Client: The site I'm looking at mixes two kinds of chemistry. Greasy strand residues lie beside acidic ones, and next to them is a loop rich in tyrosine, serine and phenylalanine. A binder has to cover the grease without leaving charges badly matched. The target is the ribosome maturation factor RimM from an unclassified Ignavibacteriota bacterium, and the binder is a 75-residue minibinder.
Target sequence: MSEYILVGVIVKTKGYKGEMIVIDIPKAIESVSSDIDVKIGYSEQFARKFRLTQFKRYQKNGNLKLKEIDSDADANALREHGLFVLKTDVNRRKNTYIDHELAGCKVYNIQNNELLGEIVDIMELPANDVWVMRTETAEIPLPVIDDVIKSVDIEKKEIRIELMDGLMDLEM
Starting binder: DELRRLLGDRRARVAFRGALQLRLGQDKPEEVAEEADRIFERLVRSSNPREELERLLGDPAGADDLFRETRRRAR

Predicted complex (target, then binder):
Amino acid sequence: MSEYILVGVIVKTKGYKGEMIVIDIPKAIESVSSDIDVKIGYSEQFARKFRLTQFKRYQKNGNLKLKEIDSDADANALREHGLFVLKTDVNRRKNTYIDHELAGCKVYNIQNNELLGEIVDIMELPANDVWVMRTETAEIPLPVIDDVIKSVDIEKKEIRIELMDGLMDLEM
Amino acid sequence: DELRRLLGDRRARVAFRGALQLRLGQDKPEEVAEEADRIFERLVRSSNPREELERLLGDPAGADDLFRETRRRAR
Repeated sequence: MSEYILVGVIVKTKGYKGEMIVIDIPKAIESVSSDIDVKIGYSEQFARKFRLTQFKRYQKNGNLKLKEIDSDADANALREHGLFVLKTDVNRRKNTYIDHELAGCKVYNIQNNELLGEIVDIMELPANDVWVMRTETAEIPLPVIDDVIKSVDIEKKEIRIELMDGLMDLEM
Repeated sequence: DELRRLLGDRRARVAFRGALQLRLGQDKPEEVAEEADRIFERLVRSSNPREELERLLGDPAGADDLFRETRRRAR
């Protein structure tokens, strides 16, 4: 119920009035609710509580402001800490998945249900994400587009894809 | 190899510190960061970071647990 999500990492100050830059925000996280309680630290169990007053995302990065963090010295003390937000305060993009939900998923050919491999890595690229599938002989980059990814069942850890000409030749 | 890729990611580094923090029971983030940095330095220099972590912890199961928790927390 009260599950926290690691939204990103605070890496530097912006300006001199306590604004900060957060990086490595997953694409699955579209935005966070405004004016919420958050935790800053390495783990939600030991992190310090703050009130988030401003959050604005720019691609994989974001600008944030915390109540009572009003100088660059105050903000600098939070560098390299994670921003943790309650799952219920996070707005996720539809049909997106967090990396750990995908890792270990078995990948099948949708046409004949042949087991092709297993997801071992995820790459976020400008045009589309890529899910790396390990086969018996190679690691194959699967573009995450509707023509390739046909179904995802996170509960069963099963993904079904359509093999396009040349897809298996894209070895990494 | 997988461990090395994971530790190159800032999210994963925070997650690793979090997992280590809970393992140590340490509420002081600066002490967690110091211990994590010592471990990172050893792993970066190692040709086999997973094996090195197993050696540092003296417990292969403990290394697996720490790695697994890091991935879980980084998601």

Consultant: One caution applies throughout: every structure and every verdict here is computed, not measured, so whether any of these designs really binds is unknown. The starting binder is the first parent. An edit is carried forward only if its design is predicted to beat the parent.

Client: Start with Pro29Met. Pro29 opens the binder's helix 3 and rests against the target's Tyr42. Is this edit something I'd regret ordering, binding-wise?

Consultant: Probably; predicted binding gets worse, so Pro29 stays. Met29 leans on the target's Phe46 instead of Tyr42, while the binder's Val14 gains contact with Phe84. That is an exchange more than a clear loss. Methionine's greater flexibility may cost something, but the contacts don't settle it.

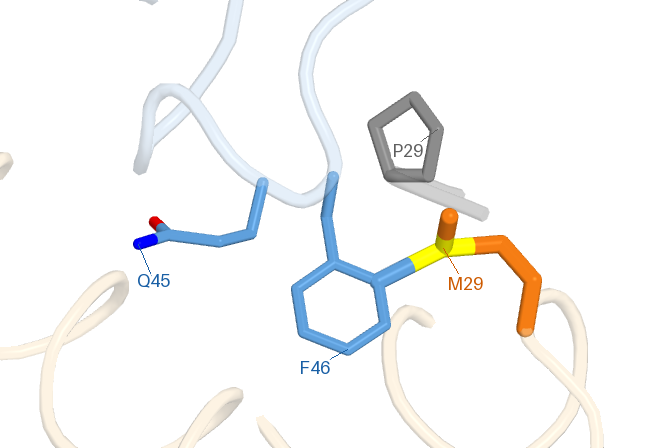
Close-up of Pro29Met, old side chain gray, new one orange and target residues Gln45 and Phe46 blue, with the old binder laid onto the new pose. The close-ups each come from a single predicted structure, whose polar contacts are dashed; the text counts only contacts that most of the models share.

Client: Next, Arg11Ile, on helix 2. The arginine side chain hydrogen-bonds to the target's backbone at Leu6 and Asp24, and lies against Leu6, Asp24 and Pro26. Imagine a binder that differs from the parent only by this edit. How would its affinity compare?

Consultant: Comparable predicted affinity, roughly unchanged, so the parent stands. Ile11 touches the target's Leu6, Val9, Asp24 and Pro26, and its own backbone hydrogen-bonds to Asp24. Greasy contact probably makes up for the lost arginine hydrogen bonds.

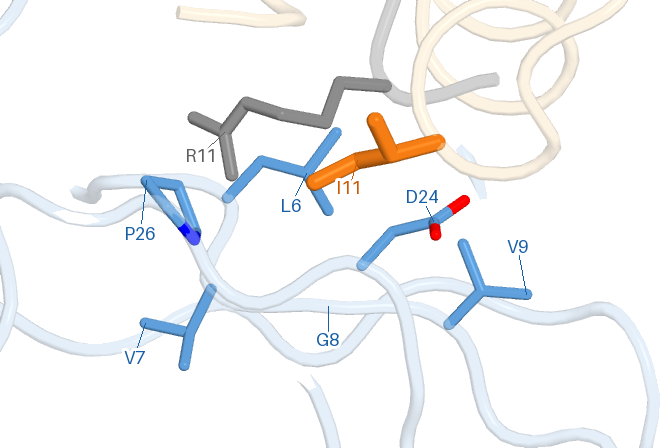
Close-up of Arg11Ile with target residues Leu6, Val7, Gly8, Val9, Asp24 and Pro26.

Client: Now a pair on helix 2, Val14Phe with Arg17Glu. Val14 sits among the target's Leu6, Val9, Tyr42 and Gly82; Arg17 hydrogen-bonds to Tyr42 and lies against it. Give me a call: keep, cut or indifferent?

Consultant: Cut; binding is predicted to worsen severely. The model no longer places the binder with any confidence, so there are no new contacts worth reading. Phenylalanine is much bulkier than valine, and glutamate reverses arginine's charge. Either could be to blame, and this design can't separate them.

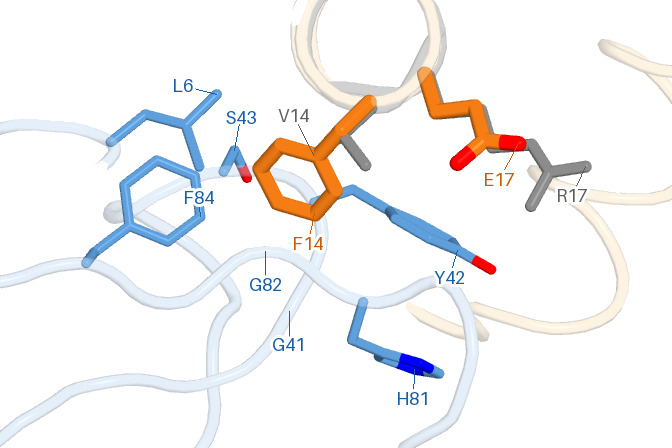
Close-up of Val14Phe and Arg17Glu, laid onto the earlier design's pose, with target residues Leu6, Gly41, Tyr42, Ser43, His81, Gly82 and Phe84.

Client: Gly25Gln, then, in the loop after helix 2. The glycine only grazes the target's Phe46. Is the edit an upgrade?

Consultant: Yes, a predicted upgrade, and Gln25 joins the parent. Yet Gln25 also does no more than graze Phe46. The one visible gain is nearby, where the binder's Leu22 now reaches the target's Ser43. The contacts don't really explain the improvement.

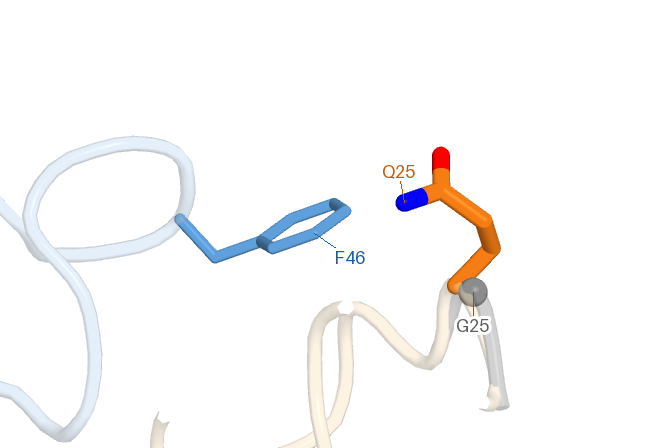
Close-up of Gly25Gln with target residue Phe46.

Client: On that new parent, Gln21Glu. Gln21, on helix 2, hydrogen-bonds to the target's Ser43 and lies against Phe46. Would I regret ordering this one?

Consultant: No; it improves predicted binding, and Glu21 is carried forward. Glu21 keeps the Ser43 hydrogen bond and the Phe46 contact, and adds contact with Tyr42. Around it, the binder's Pro29 moves from Tyr42 to Phe46, and Val32 also meets Phe46. A fuller grip on this loop is the likely reason.

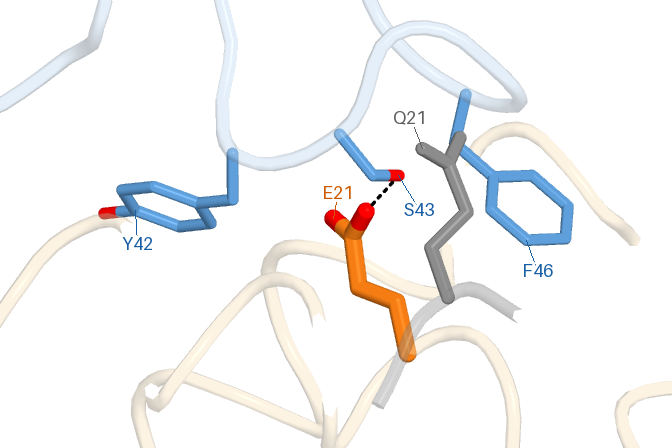
Close-up of Gln21Glu, the old binder laid onto the new pose, with target residues Tyr42, Ser43 and Phe46.

Client: Arg68Phe moves us to helix 5, where Arg68 has no steady contact with the target. If that were the only change from the parent, how would affinity compare?

Consultant: Much lower than the parent's, by prediction, so Arg68 stays. Phe68 makes no steady target contact either. Elsewhere, Glu21 loses Tyr42 and Val14 loses Gly82, while Leu22 regains Ser43. Those are modest shifts, and they don't account for so large a drop.

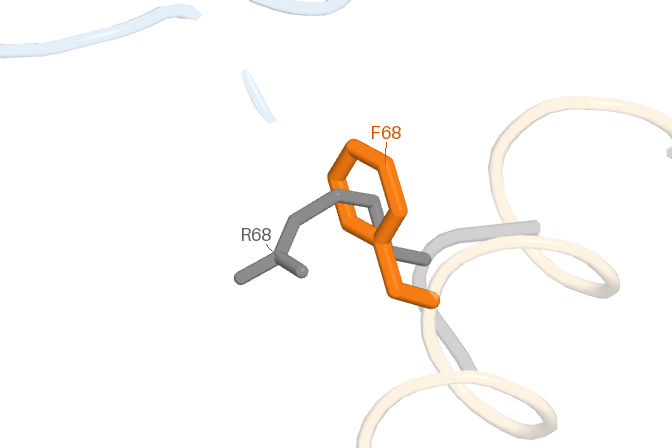
Close-up of Arg68Phe, the old binder laid onto the new pose; no target residue is close enough to be drawn.

Client: Same position, different residue: Arg68Pro, again replacing an arginine that has no steady target contact. Keep, cut or indifferent?

Consultant: Cut; predicted binding is far worse. Pro68 does touch the target's His100, but the whole pose shifts, and the binder's Asp37 loses its hydrogen bond to Tyr42. Proline fits poorly inside a helix, which may contribute here. It can't explain the phenylalanine result, so the position's sensitivity remains unexplained.

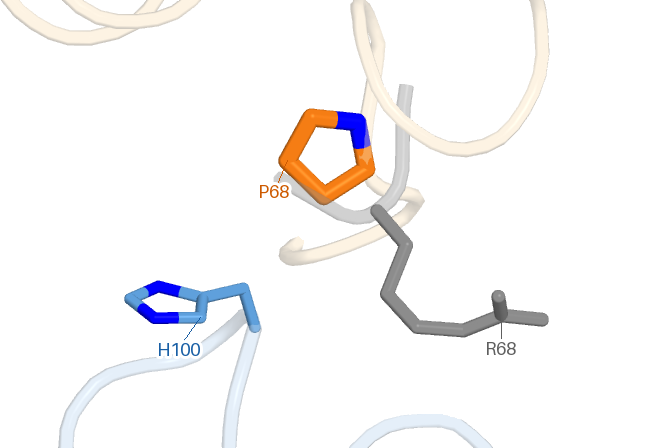
Close-up of Arg68Pro, the old binder laid onto the new pose, with target residue His100.

Client: Val14Leu is a gentler change. In this parent Val14 touches the target's Leu6, Val9, Tyr42, His81 and Gly82. Is leucine an upgrade?

Consultant: No, a steep downgrade by prediction; Val14 stays. Leu14 touches the same five residues, and the only listed loss is Arg11's hydrogen bond to the backbone of Val7. The contacts explain little, though a snug pocket with no room for a larger side chain would fit the result.

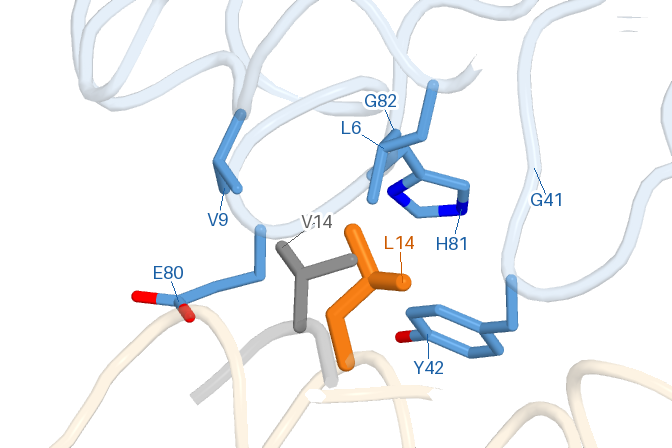
Close-up of Val14Leu with target residues Leu6, Val9, Gly41, Tyr42, Glu80, His81 and Gly82.

Client: Two charge reversals next, Arg11Glu with Arg75Glu. Arg11's side chain hydrogen-bonds to the target's backbone at Leu6, Val7 and Asp24. Arg75, at the binder's tail, meets Asp99 and Ile122 and forms a salt bridge with Glu124. Would I regret ordering the pair?

Consultant: Very probably; predicted binding gets far worse, and neither edit is kept. Glu11 now sits close to Asp24, negative beside negative, and Glu75 keeps only Asp99, another acid. Charge repulsion is the likely reason, though the design doesn't show which edit costs more.

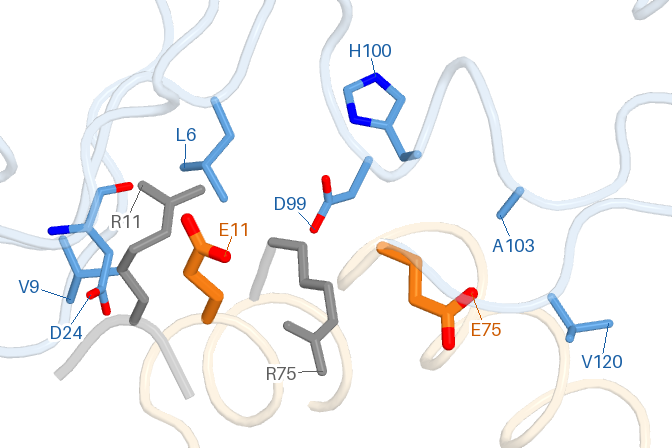
Close-up of Arg11Glu and Arg75Glu with target residues Leu6, Val9, Asp24, Asp99, His100, Ala103 and Val120.

Client: Another helix 2 pair, Arg17Ala and Leu22Phe. Arg17 lies along the target's Tyr42, and Leu22 covers Gln45 and Phe46. With only those two changes, how would affinity compare with the parent's?

Consultant: Far lower, by prediction, so both original residues stay. Ala17 still meets Tyr42, but Phe22 makes only slight contact with Gln45 and Phe46, and the binder's Val32 loses Phe46. The larger ring may fit poorly against the loop, though the alanine could share the blame.

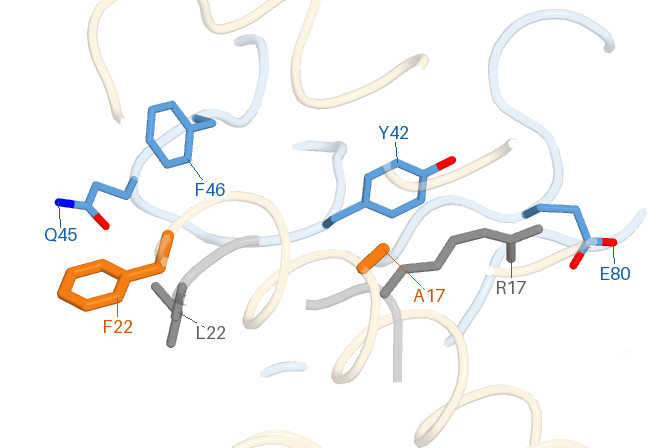
Close-up of Leu22Phe and Arg17Ala with target residues Tyr42, Gln45, Phe46 and Glu80.

Client: Arg17Gln with Arg72Glu, then. Arg17 still rests on Tyr42, and Arg72, on helix 5, brushes the target's Asp99, His100 and Ala103. What's your call?

Consultant: Cut; binding is predicted to be much worse. Gln17 holds on to Tyr42, but Glu72 has no steady target contact, and Pro29 loses Phe46. Both edits remove positive charge facing a target with several acids nearby, a plausible cause that can't be pinned on either one.

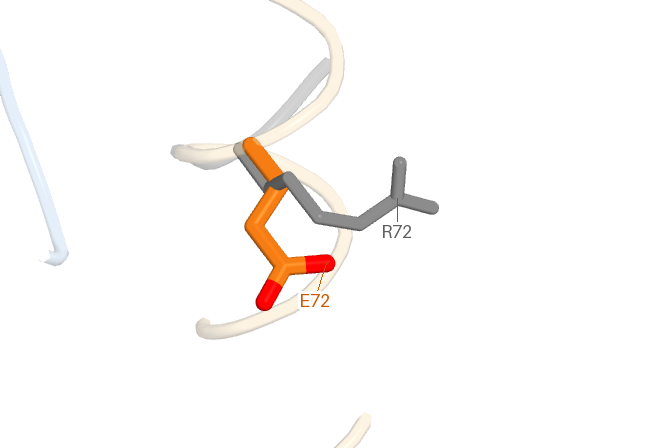
Close-up of Arg72Glu, the old binder laid onto the new pose; no target residue is close enough to be drawn.

Client: Arg10Tyr with Leu22Gln, both on helix 2. Arg10 covers the target's Val9, Val11 and Ile23 and forms a salt bridge with Glu80; Leu22 lies on Gln45 and Phe46. An upgrade?

Consultant: Yes, a predicted upgrade, and both edits join the parent. Tyr10 still covers Val9, Val11 and Ile23, and its backbone hydrogen-bonds to Asp24, but the Glu80 salt bridge goes. Gln22 hydrogen-bonds to Ser43 and Gln45. An aromatic ring on the greasy patch and a polar side chain by the polar loop make chemical sense, but the gain belongs to the pair.

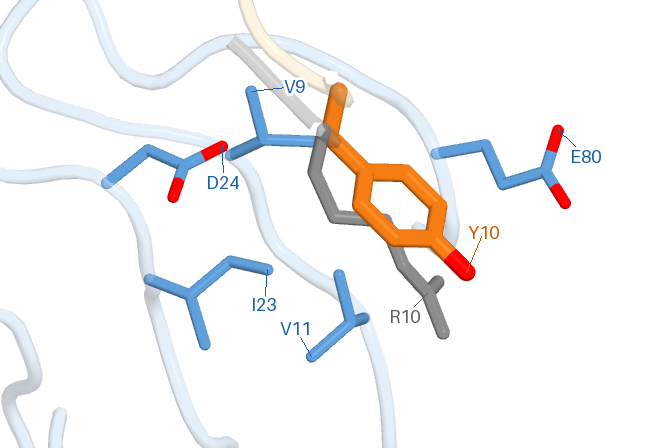
Close-up of Arg10Tyr with target residues Val9, Val11, Ile23, Asp24 and Glu80.

Client: On helix 3, Asp37Glu with Val44Glu. Asp37 hydrogen-bonds to the target's Tyr42 and lies against it; Val44 has no steady target contact. Something I'd regret?

Consultant: Yes, most likely; predicted binding is far worse, and the parent is unchanged. Neither glutamate makes steady contact with the target. The longer side chain at 37 keeps the charge but loses Tyr42, which may matter, and Arg75 also loses its salt bridge with Asp121. Val44Glu can't be ruled out as a cause.

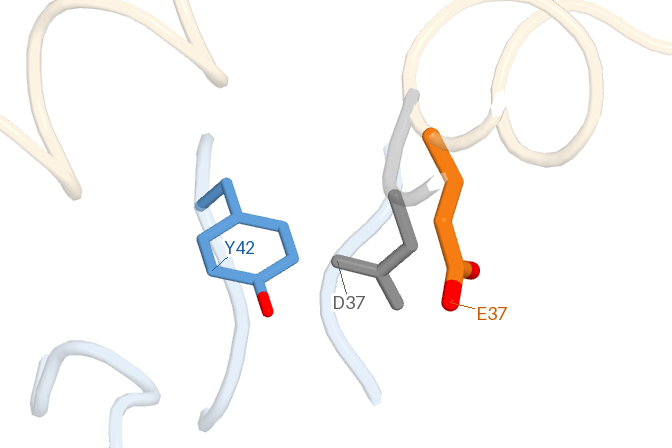
Close-up of Asp37Glu with target residue Tyr42.

Client: Glu69Leu and Thr70Ala, on helix 5, replace residues with no steady target contact. How would a binder with just these two changes compare?

Consultant: Much lower predicted affinity than the parent, so neither is adopted. The new residues don't make steady contact either. Arg13 and Arg71 even gain salt bridges, to the target's Glu80 and Glu139, while Gln22 loses its hydrogen bond to Ser43. The contacts don't explain the size of the fall.

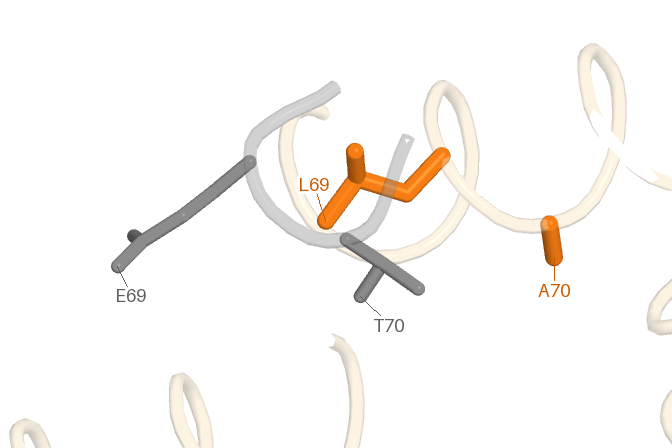
Close-up of Glu69Leu and Thr70Ala, the old binder laid onto the new pose; no target residue is close enough to be drawn.

Client: Arg11Glu again, now with Arg73Asn. Arg11 still hydrogen-bonds to the backbone of Leu6, Val7 and Asp24; Arg73, on helix 5, makes slight contact with Leu6 and Ser43. Keep, cut or indifferent?

Consultant: Cut; predicted binding worsens sharply. Glu11 touches only Leu6 and again puts a negative charge near Asp24, while Asn73 has no steady contact. Arg13 gains a salt bridge with Glu80, evidently not enough to compensate. Repulsion at Asp24 is the likelier reason, but the edits weren't separated.

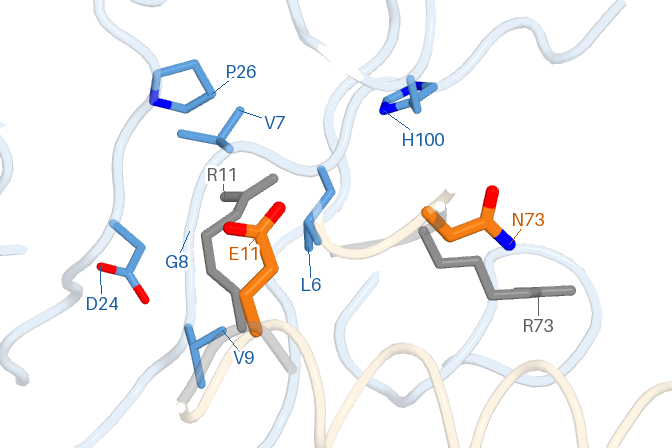
Close-up of Arg11Glu and Arg73Asn with target residues Leu6, Val7, Gly8, Val9, Asp24, Pro26 and His100.

Client: So which design stands at the end?

Consultant: The parent carrying Arg10Tyr, Gln21Glu, Leu22Gln and Gly25Gln, which is predicted to bind far better than the starting binder.
Final binder: DELRRLLGDYRARVAFRGALEQRLQQDKPEEVAEEADRIFERLVRSSNPREELERLLGDPAGADDLFRETRRRAR

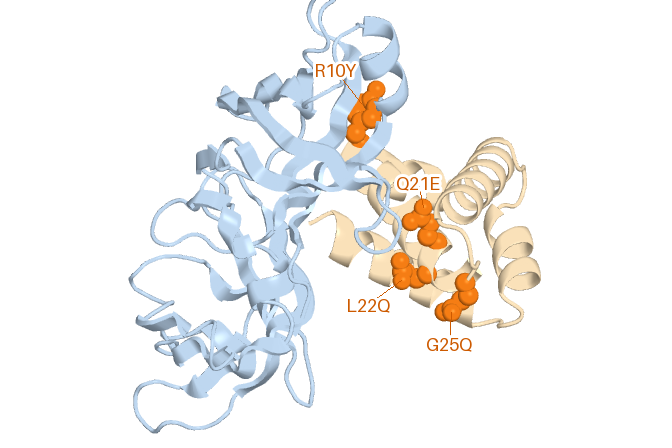
The whole final complex, target pale blue and binder pale orange, with the side chains that differ from the start as orange spheres.

Client: What does this target want from a binder?

Consultant: The predictions favor a helix 2 that changes character along its length. At 10, an aromatic residue suits the target's Val9, Val11 and Ile23. At 11, arginine or a greasy isoleucine serves about equally, but glutamate beside Asp24 is best avoided. Position 14 favors compact valine: leucine alone is costly, and phenylalanine fell in a pair. Position 17 favors arginine, which in the final model meets Tyr42 and pairs with Glu80; its replacements all lost, though always alongside another edit.

Against the Tyr42 to Phe46 loop, polar side chains that can hydrogen-bond look best: glutamate at 21 and, tested only together with Tyr10, glutamine at 22. Gln25 helps for reasons the contacts don't show. On helix 3, keep Pro29 and, more tentatively, Asp37 for its hydrogen bond to Tyr42. At the tail, Arg75 suits the acids Asp99 and Asp121, and adding negative charge there looks unwise.

Finally, don't treat helix 5 residues as free to change just because they miss the target. Both replacements of Arg68 were predicted to be very costly, as was the joint change at 69 and 70.